# Mutating a nanobody against ribosomal protein bS20

The target is bS20 from Spirochaetota, a protein of the small ribosomal subunit.

Target sequence: MAIHKSVLKRERQTDVARLRNRIIKSKVHTAKLRLEQAIISKDKEDSYARLSTFMSEVDKSVKRGIFQRNKGARLKSRATKKVKIAFNEMLVK

Starting nanobody (VHH): QVQLVESGGGLVQAGGSLRLSCAASGFTDDIDIMAWYRQAPGKEREWVAAIIEGISFTKYADSVKGRFTISRDNAKNTVYLQMNSLKPEDTAVYYCYVDGDEDYWGQGTQVTVSA

The two are predicted to dock like this:
């Protein structure tokens, strides 16, 4: 049935995009949790490494259109402030 | 409209205690990072204590560790600074800080510790 091929292709492409977005959101969430655990453990080196990973996953999400640019910027800024507070590197201003 | 309302400052003798409060309202985002800063006459504003609510994390400046406690009442959207064993060196204007979509500061509350 020719008319169903185009519908089925669109449904499959939508399903693939939905799954990909869910995977990317899950990677951002996982990176946030690992960063938070490193902070709680007071491991400065691990915390900065995990911050870098979190910022990379957020940037990937913004590039793919999953997060708006302003949301990505806020997420990265807040995560950076948390690490700086934990290790007495918080900037005044 | 965003508001930070500080209270609890005053005059107290050395060794005494005060409890500062900062009620936050008008924020559209969840508040995660809140802090207290202070500024003594002729000095720069300095960080005193911070709380990261989402991970139940608190941190203190070395000069106040063991004497001050920061806490938060999420039902009232209020952060507290319990100040015990106060010293004349703690005399300052104390400012509430909230990390929202911008940096938000209260008007400050005066704490004066007499010898």
């Amino acid at each position: 049935m020719a008319i169903h091929k185009s519908v089925l292709k669109r449904e499959r492409q939508t399903d693939v995009a939905r799954l990909r977005n869910r995977i990317i959101k899950s990677k951002v969430h996982t990176a946030k949790l690992r960063l938070e655990q490193a902070i709680i453990s007071k491991d400065k080196e691990d915390s900065y490494a995990r911050l870098s990973t979190f910022m990379s996953e957020v940037d990937k999400s913004v590039k793919r259109g999953i997060f708006q640019r302003n949301k990505g910027a806020r997420l990265k800024s807040r995560a950076t402030k948390k690490v700086k507070i934990a290790f007495n590197e918080m900037l005044v201003k | 409209q965003v508001q930070l309302v500080e209270s609890g400052g005053g005059l107290v003798q050395a060794g005494g205690s005060l409890r500062l409060s900062c009620a936050a309202s008008g924020f559209t985002d969840d508040i995660d990072i809140m802090a207290w800063y202070r500024q003594a006459p002729g000095k720069e504003r300095e960080w005193v204590a911070a709380i990261i609510e989402g991970i139940s994390f608190t941190k203190y400046a070395d000069s106040v560790k063991g004497r001050f406690t920061i806490s938060r009442d999420n039902a009232k959207n209020t952060v507290y600074l319990q100040m015990n064993s106060l010293k004349p060196e703690d005399t300052a204007v104390y400012y509430c800080y909230v990390d929202g979509d911008e940096d938000y500061w209260g008007q400050g509350t005066q704490v004066t510790v007499s010898a």

The site is mostly helical. One stretch of the target presents K32, E36, I39 and I40; another runs from the basic R74, R78, K81 and K82 to the nonpolar I85 and A86, followed by a loop bearing N88 and M90. Numbering is sequential along each chain, with no antibody scheme applied. All structures and binding changes here are computed, and none is measured in the lab.

## The three CDR loops

The starting design has no reliable pose, so its residues have no assignable contacts. The first mutant, I33V + D101N, shortens a CDR1 side chain and removes a CDR3 charge. The model suggests that it leaves affinity lower than before. The pose remains uncertain, offering no structural explanation.

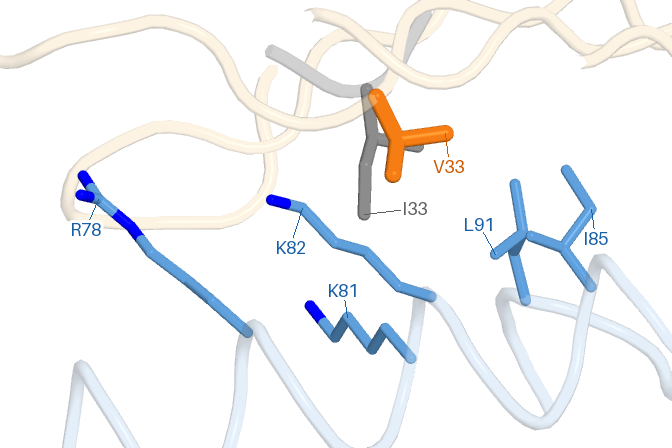
I33V near target R78, K81, K82 and I85, with the old side chain gray, the new one orange and target residues blue, as in all close-ups. The close-ups each come from a single predicted structure, whose polar contacts are dashed; the discussion ignores those that don't recur across predictions.

F57L + G100A replaces a CDR2 aromatic ring with leucine and adds a methyl group in CDR3. If we introduce it into the starting design, we see looser predicted binding. Again there is no dependable pose to interpret.

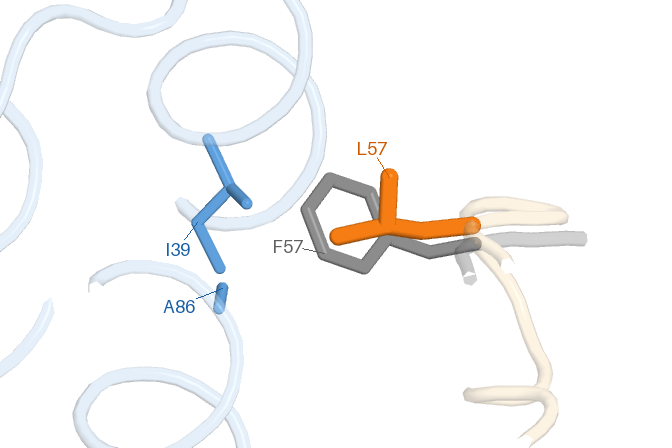
F57L with target I39 and A86.

Consider F57L + G100A + E102R, which also reverses a CDR3 charge. It tends to worsen predicted binding relative to the start. Extra positive charge may suit this basic target poorly, but the pose is unresolved and the other two mutations lose without it.

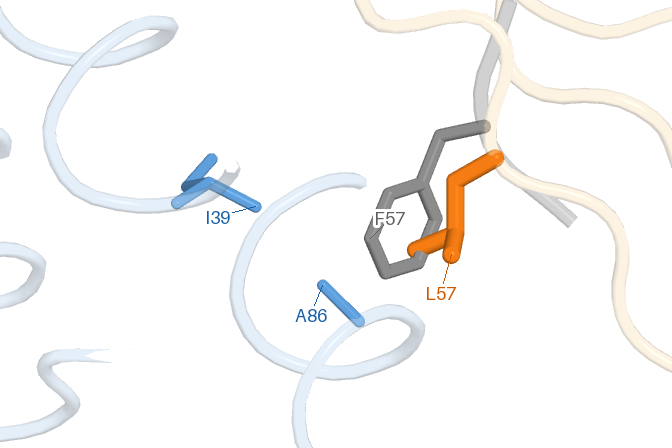
F57L in the triple mutant, beside target I39 and A86.

G54N + F57L changes CDR2 alone. Versus the starting design, this mutant is probably the stronger binder, and it becomes the best design so far. A defined pose emerges: binder L57 rests against target A86, and N54 lightly contacts target K32, E36 and K82. Since F57L also appears in two weaker mutants, its partners seem to matter, though neither mutation is tested alone.

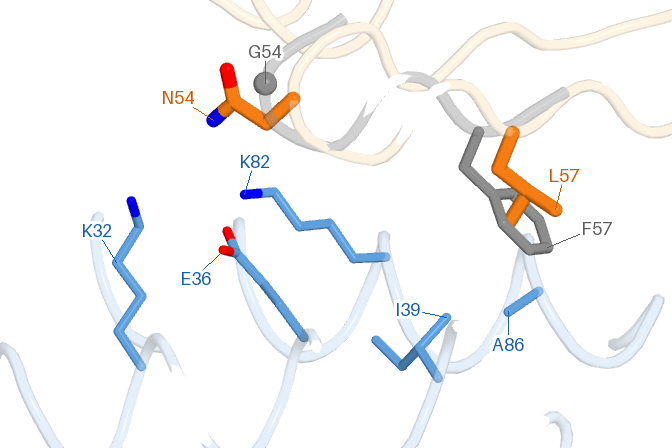
G54N + F57L among target K32, E36, I39, K82 and A86.

## The basic face and its acidic neighbor

L57I + D103E alters the leucine on target A86 and an aspartate that forms salt bridges with target R74 and K81. In this mutant, the binder's modelled hold on the target is weaker, and the pose becomes uncertain. Both mutations preserve chemical class, so branching or reach may matter at one or both positions.

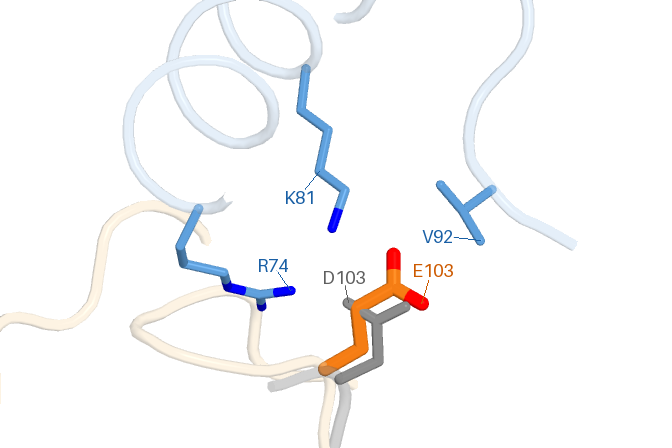
D103E laid onto the earlier pose, near target R74, K81 and V92.

Next is D32E + Y97Q. Binder D32 pairs with target K82 but lies near the like charge of E36, while Y97 hydrogen-bonds to target K81. The model suggests that the pair raises affinity, and both mutations are carried forward.

E32 now forms salt bridges with target K32, R78 and K82 and lies against the latter two, although E36 is still close. Q97 only grazes K81, and binder D99, G100 and E102 lose their bonds to target R74. The longer reach of glutamate plausibly outweighs these losses, but its effect is not isolated.

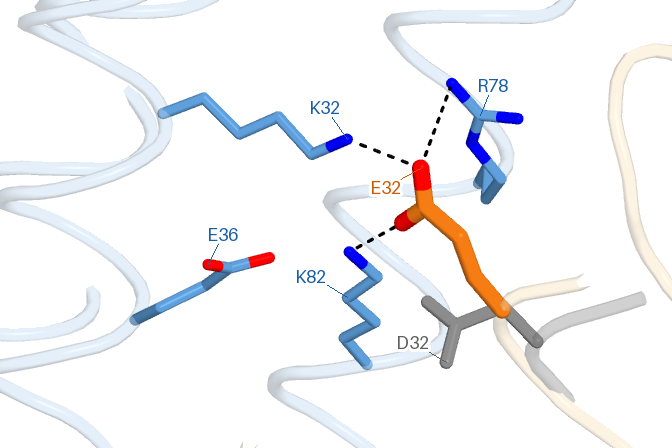
D32E with target K32, E36, R78 and K82.

D30E + G100S changes two residues that have no stable target contact. If we introduce it, we see looser predicted binding, so it is set aside. The S100 backbone hydrogen-bonds to target R78, Q97 gains a hydrogen bond to target K81, and E30 stays out of contact. These contacts do not explain the decline.

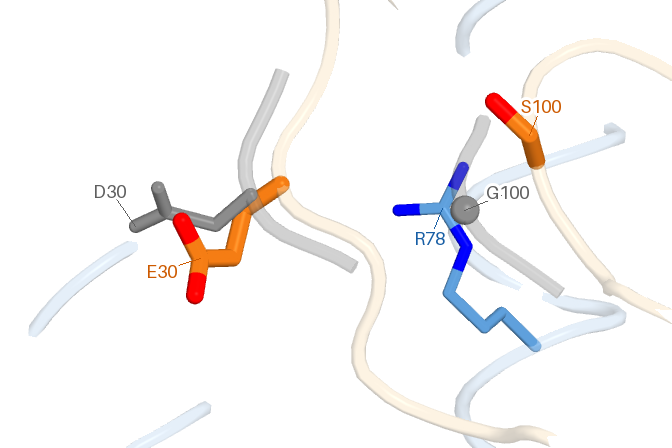
D30E + G100S with target R78.

## CDR2 and the nonpolar patch

Binder I52 lies against target K82, and N54 now hydrogen-bonds to target E36. Consider I52L + N54V, which worsens predicted binding greatly and leaves no reliable pose. Valine has no side-chain donor for E36, and leucine may fit differently along the lysine's hydrocarbon stem. Either could account for the loss.

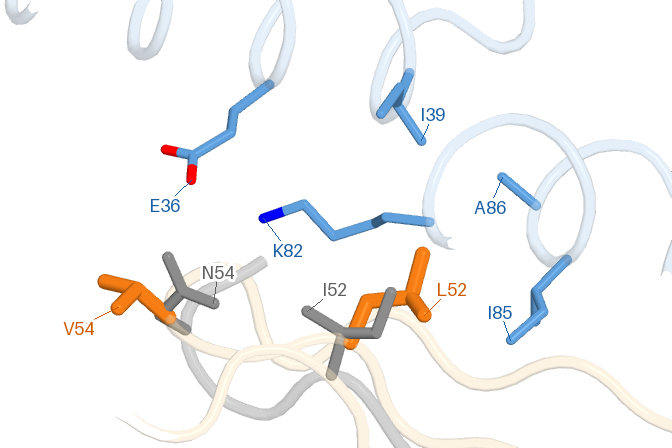
I52L + N54V with target E36, I39, K82, I85 and A86.

D30E + E53V + G100M changes three residues without persistent contacts. Versus the best design so far, this mutant is probably the stronger binder, and it takes over.

M100 packs against target I85 and M90, with a backbone hydrogen bond to K81. E30 brushes target R78, and V53 makes no steady contact. Binder D29 gains a salt bridge to R78 and D99 a backbone bond to K81, while E32 loses its packing against K82. Covering nonpolar surface with methionine may help, though the three mutations share the credit.

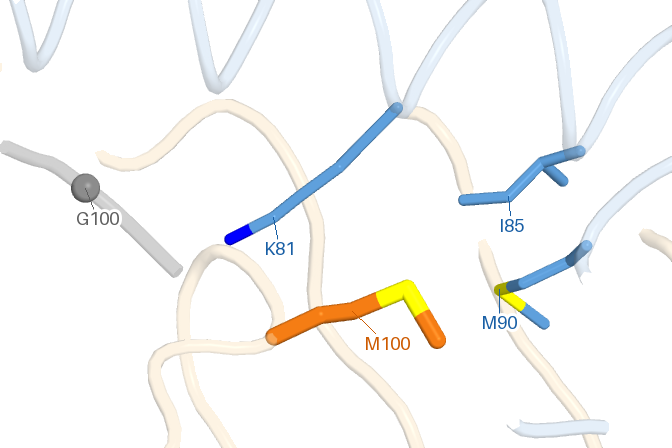
G100M with target K81, I85 and M90, the old binder laid onto the new pose.

D29G + M100S replaces that methionine and an aspartate paired with target R74 and R78. In this mutant, the modelled hold is about unchanged, so the best design so far stays.

The pose shifts: G29 has no stable contact, and the S100 backbone bonds to target R78. Binder D99 trades its R78 salt bridge for one with K81 and loses its backbone bond there, Q97 gains a hydrogen bond to K81, and E32 stops packing on R78. The new polar contacts may offset the losses, suggesting that methionine is dispensable.

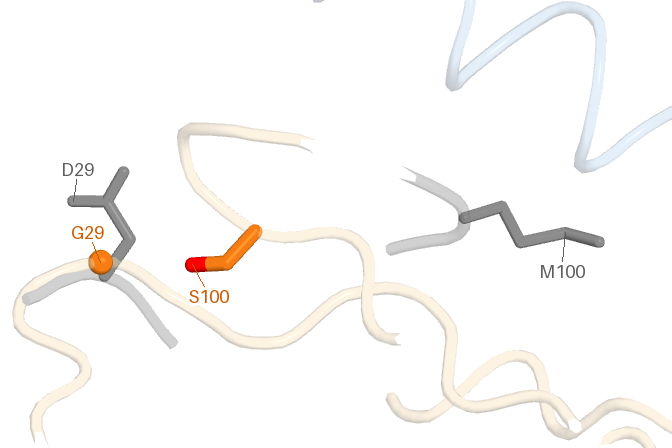
D29G + M100S, with the old binder laid onto the new pose.

A50Y + K59L alters two residues resting on target I85; K59 also contacts A86 and hydrogen-bonds to its backbone. The model suggests that affinity falls far below that of the best design so far, with no trustworthy pose. Tyrosine may crowd a space suited to alanine, and leucine cannot supply the lysine's hydrogen bond.

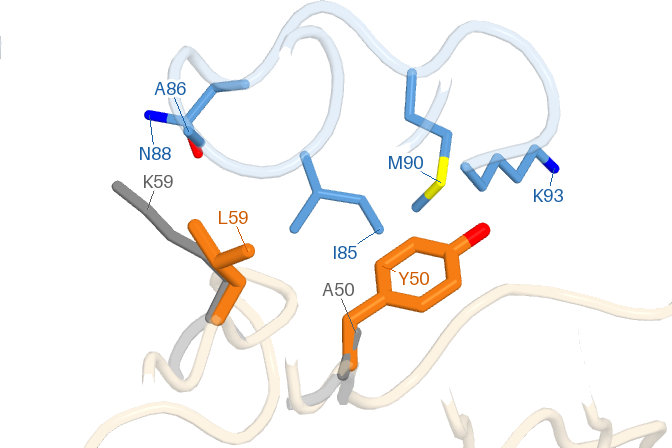
A50Y + K59L laid onto the earlier pose, with target I85, A86, N88 and M90.

E30Y + I52Y replaces a glutamate grazing target R78 and an isoleucine packed against K82 and I85. If we introduce these rings, we see much looser predicted binding and an unresolved pose. Both mutants that replace I52 fare very poorly, which hints at a need for its particular shape, but each carries another mutation.

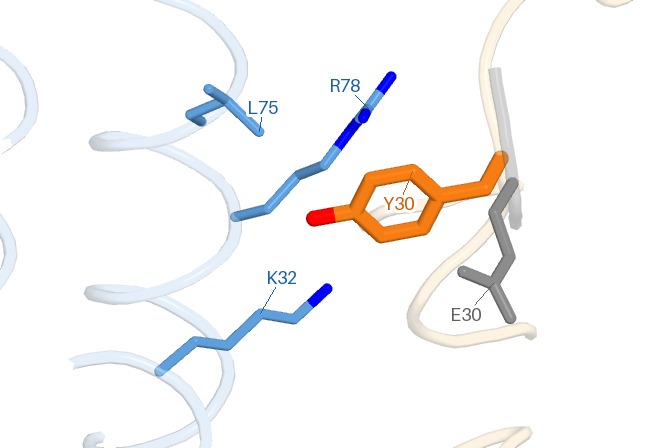
E30Y laid onto the earlier pose, near target K32, L75 and R78.

## Charged contacts and the interface rim

Binder D101 only skims target K81, and E102 has no steady partner. Consider D101E + E102R, which leaves predicted binding about where it was and is not retained. E101 forms a salt bridge with target R78, R102 grazes target K93, and binder A50 loses contact with I85. The gain and loss may cancel.

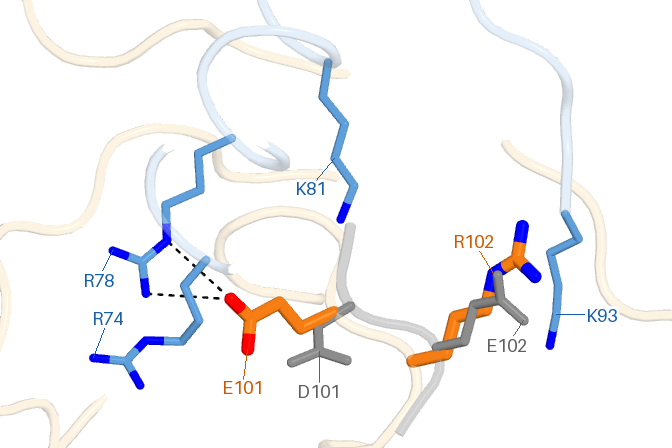
D101E + E102R with target R74, R78, K81 and K93.

T58I + M100S changes a threonine with no stable contact and the methionine that touches target K81, I85 and M90. Versus the best design so far, this mutant is probably the stronger binder, and both mutations are kept.

The pose shifts, with backbone hydrogen bonds from S100 to target R78 and from D101 to R74. Q97 and D99 gain a hydrogen bond and a salt bridge, respectively, to target K81. D29 loses its salt bridges to R74 and R78, and D99 loses its own to R78. I58 makes no steady contact, so any effect is presumably indirect. Serine at 100 has now accompanied a loss, a tie and a gain, so its value appears to depend on context.

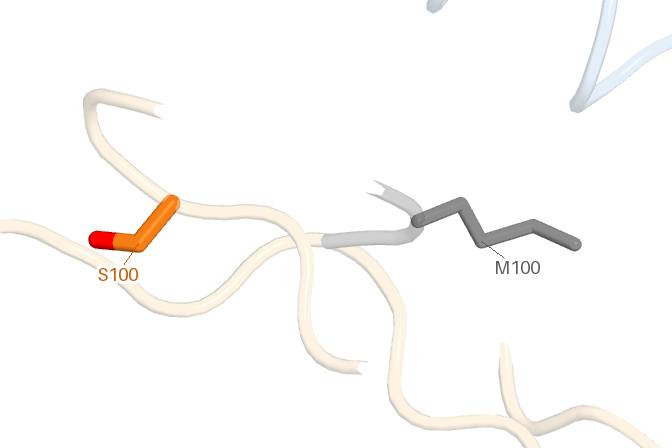
M100S, with the old binder laid onto the new pose.

E32S + M34L + N54S replaces the glutamate bridging target K32, R78 and K82, a methionine without steady contacts, and the asparagine bonded to target E36. In this mutant, the modelled hold is far weaker.

S32 only brushes R78 and K82, whereas S54 keeps the E36 bond and L34 stays out of contact. Binder I52 loses I85 and D103 its R78 salt bridge, while Y37 gains packing on target V92 and D99 on K81. Removal of the E32 charge is the likeliest cause, though it is not isolated.

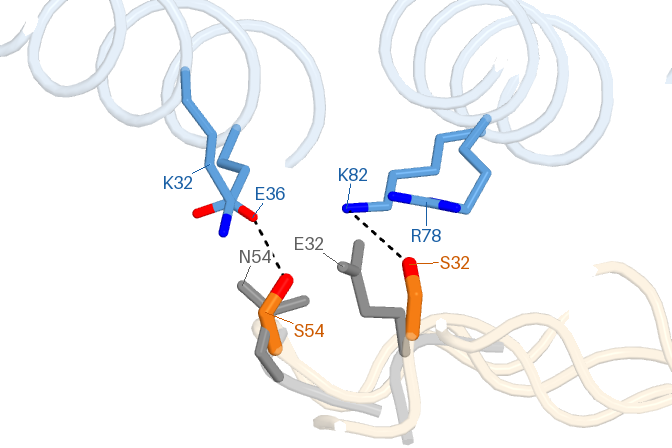
E32S + N54S with target K32, E36, R78 and K82.

D99Y + D103T removes two acids: D99 lies against target R78 and pairs with K81, and D103 pairs with R78. The model suggests that affinity ends up far lower, and no reliable pose remains. Neutral side chains cannot form these salt bridges, which probably help position CDR3.

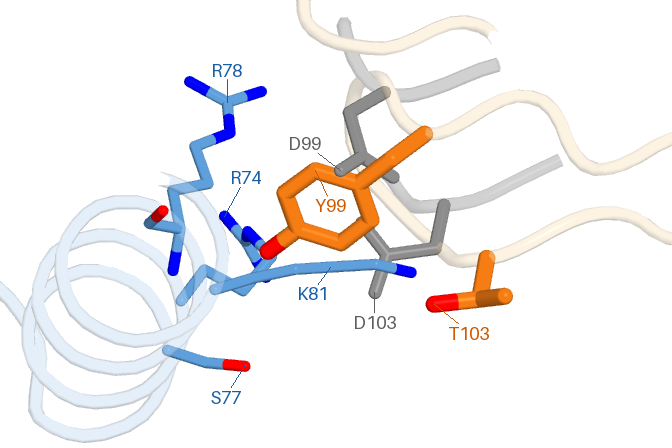
D99Y + D103T laid onto the earlier pose, with target R74, S77, R78 and K81.

## The complete interface

The best design overall carries D30E + D32E + E53V + G54N + F57L + T58I + Y97Q + G100S. It is predicted to bind far better than the start, with moderate confidence in its interface.

Final sequence: QVQLVESGGGLVQAGGSLRLSCAASGFTDEIEIMAWYRQAPGKEREWVAAIIVNISLIKYADSVKGRFTISRDNAKNTVYLQMNSLKPEDTAVYYCQVDSDEDYWGQGTQVTVSA

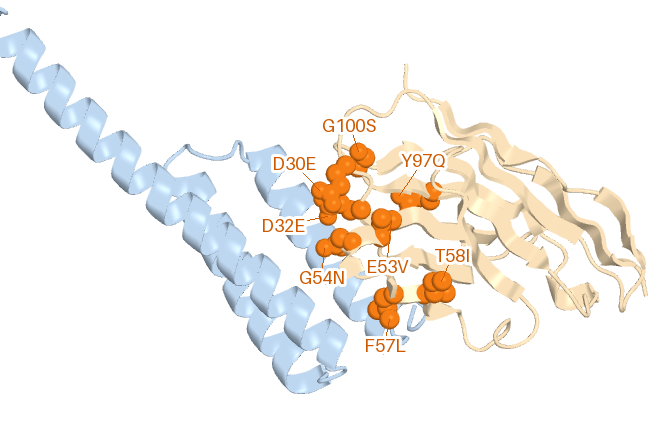
The final complex, with the target pale blue, the binder pale orange and side chains that differ from the start as orange spheres.

The predictions favor acidic side chains against the target's basic face: glutamate at binder position 32 to reach K32, R78 and K82, and aspartates at 99 and 103 for K81 and R78. Binder Y37 and Q97 add hydrogen bonds to K81, while the backbone at 100 and 101 meets R78 and R74. Opposite target E36, a small hydrogen-bonding residue such as N54 appears suitable.

They also favor modestly sized nonpolar groups around target I85 and A86, supplied by binder I33, A50, I52, L57 and the stem of K59. Binder I55 covers target I39 and I40, and W47 covers M90, though neither position is varied.

On the evidence of combined mutations, the changes to avoid are neutralizing 32 or the 99 and 103 pair, putting aromatic bulk at 50 or 52, and removing hydrogen-bond donors at 54 or 59. Even conservative swaps at 52, 57 and 103 warrant caution, and an added hydrogen bond or salt bridge does not by itself ensure better predicted binding.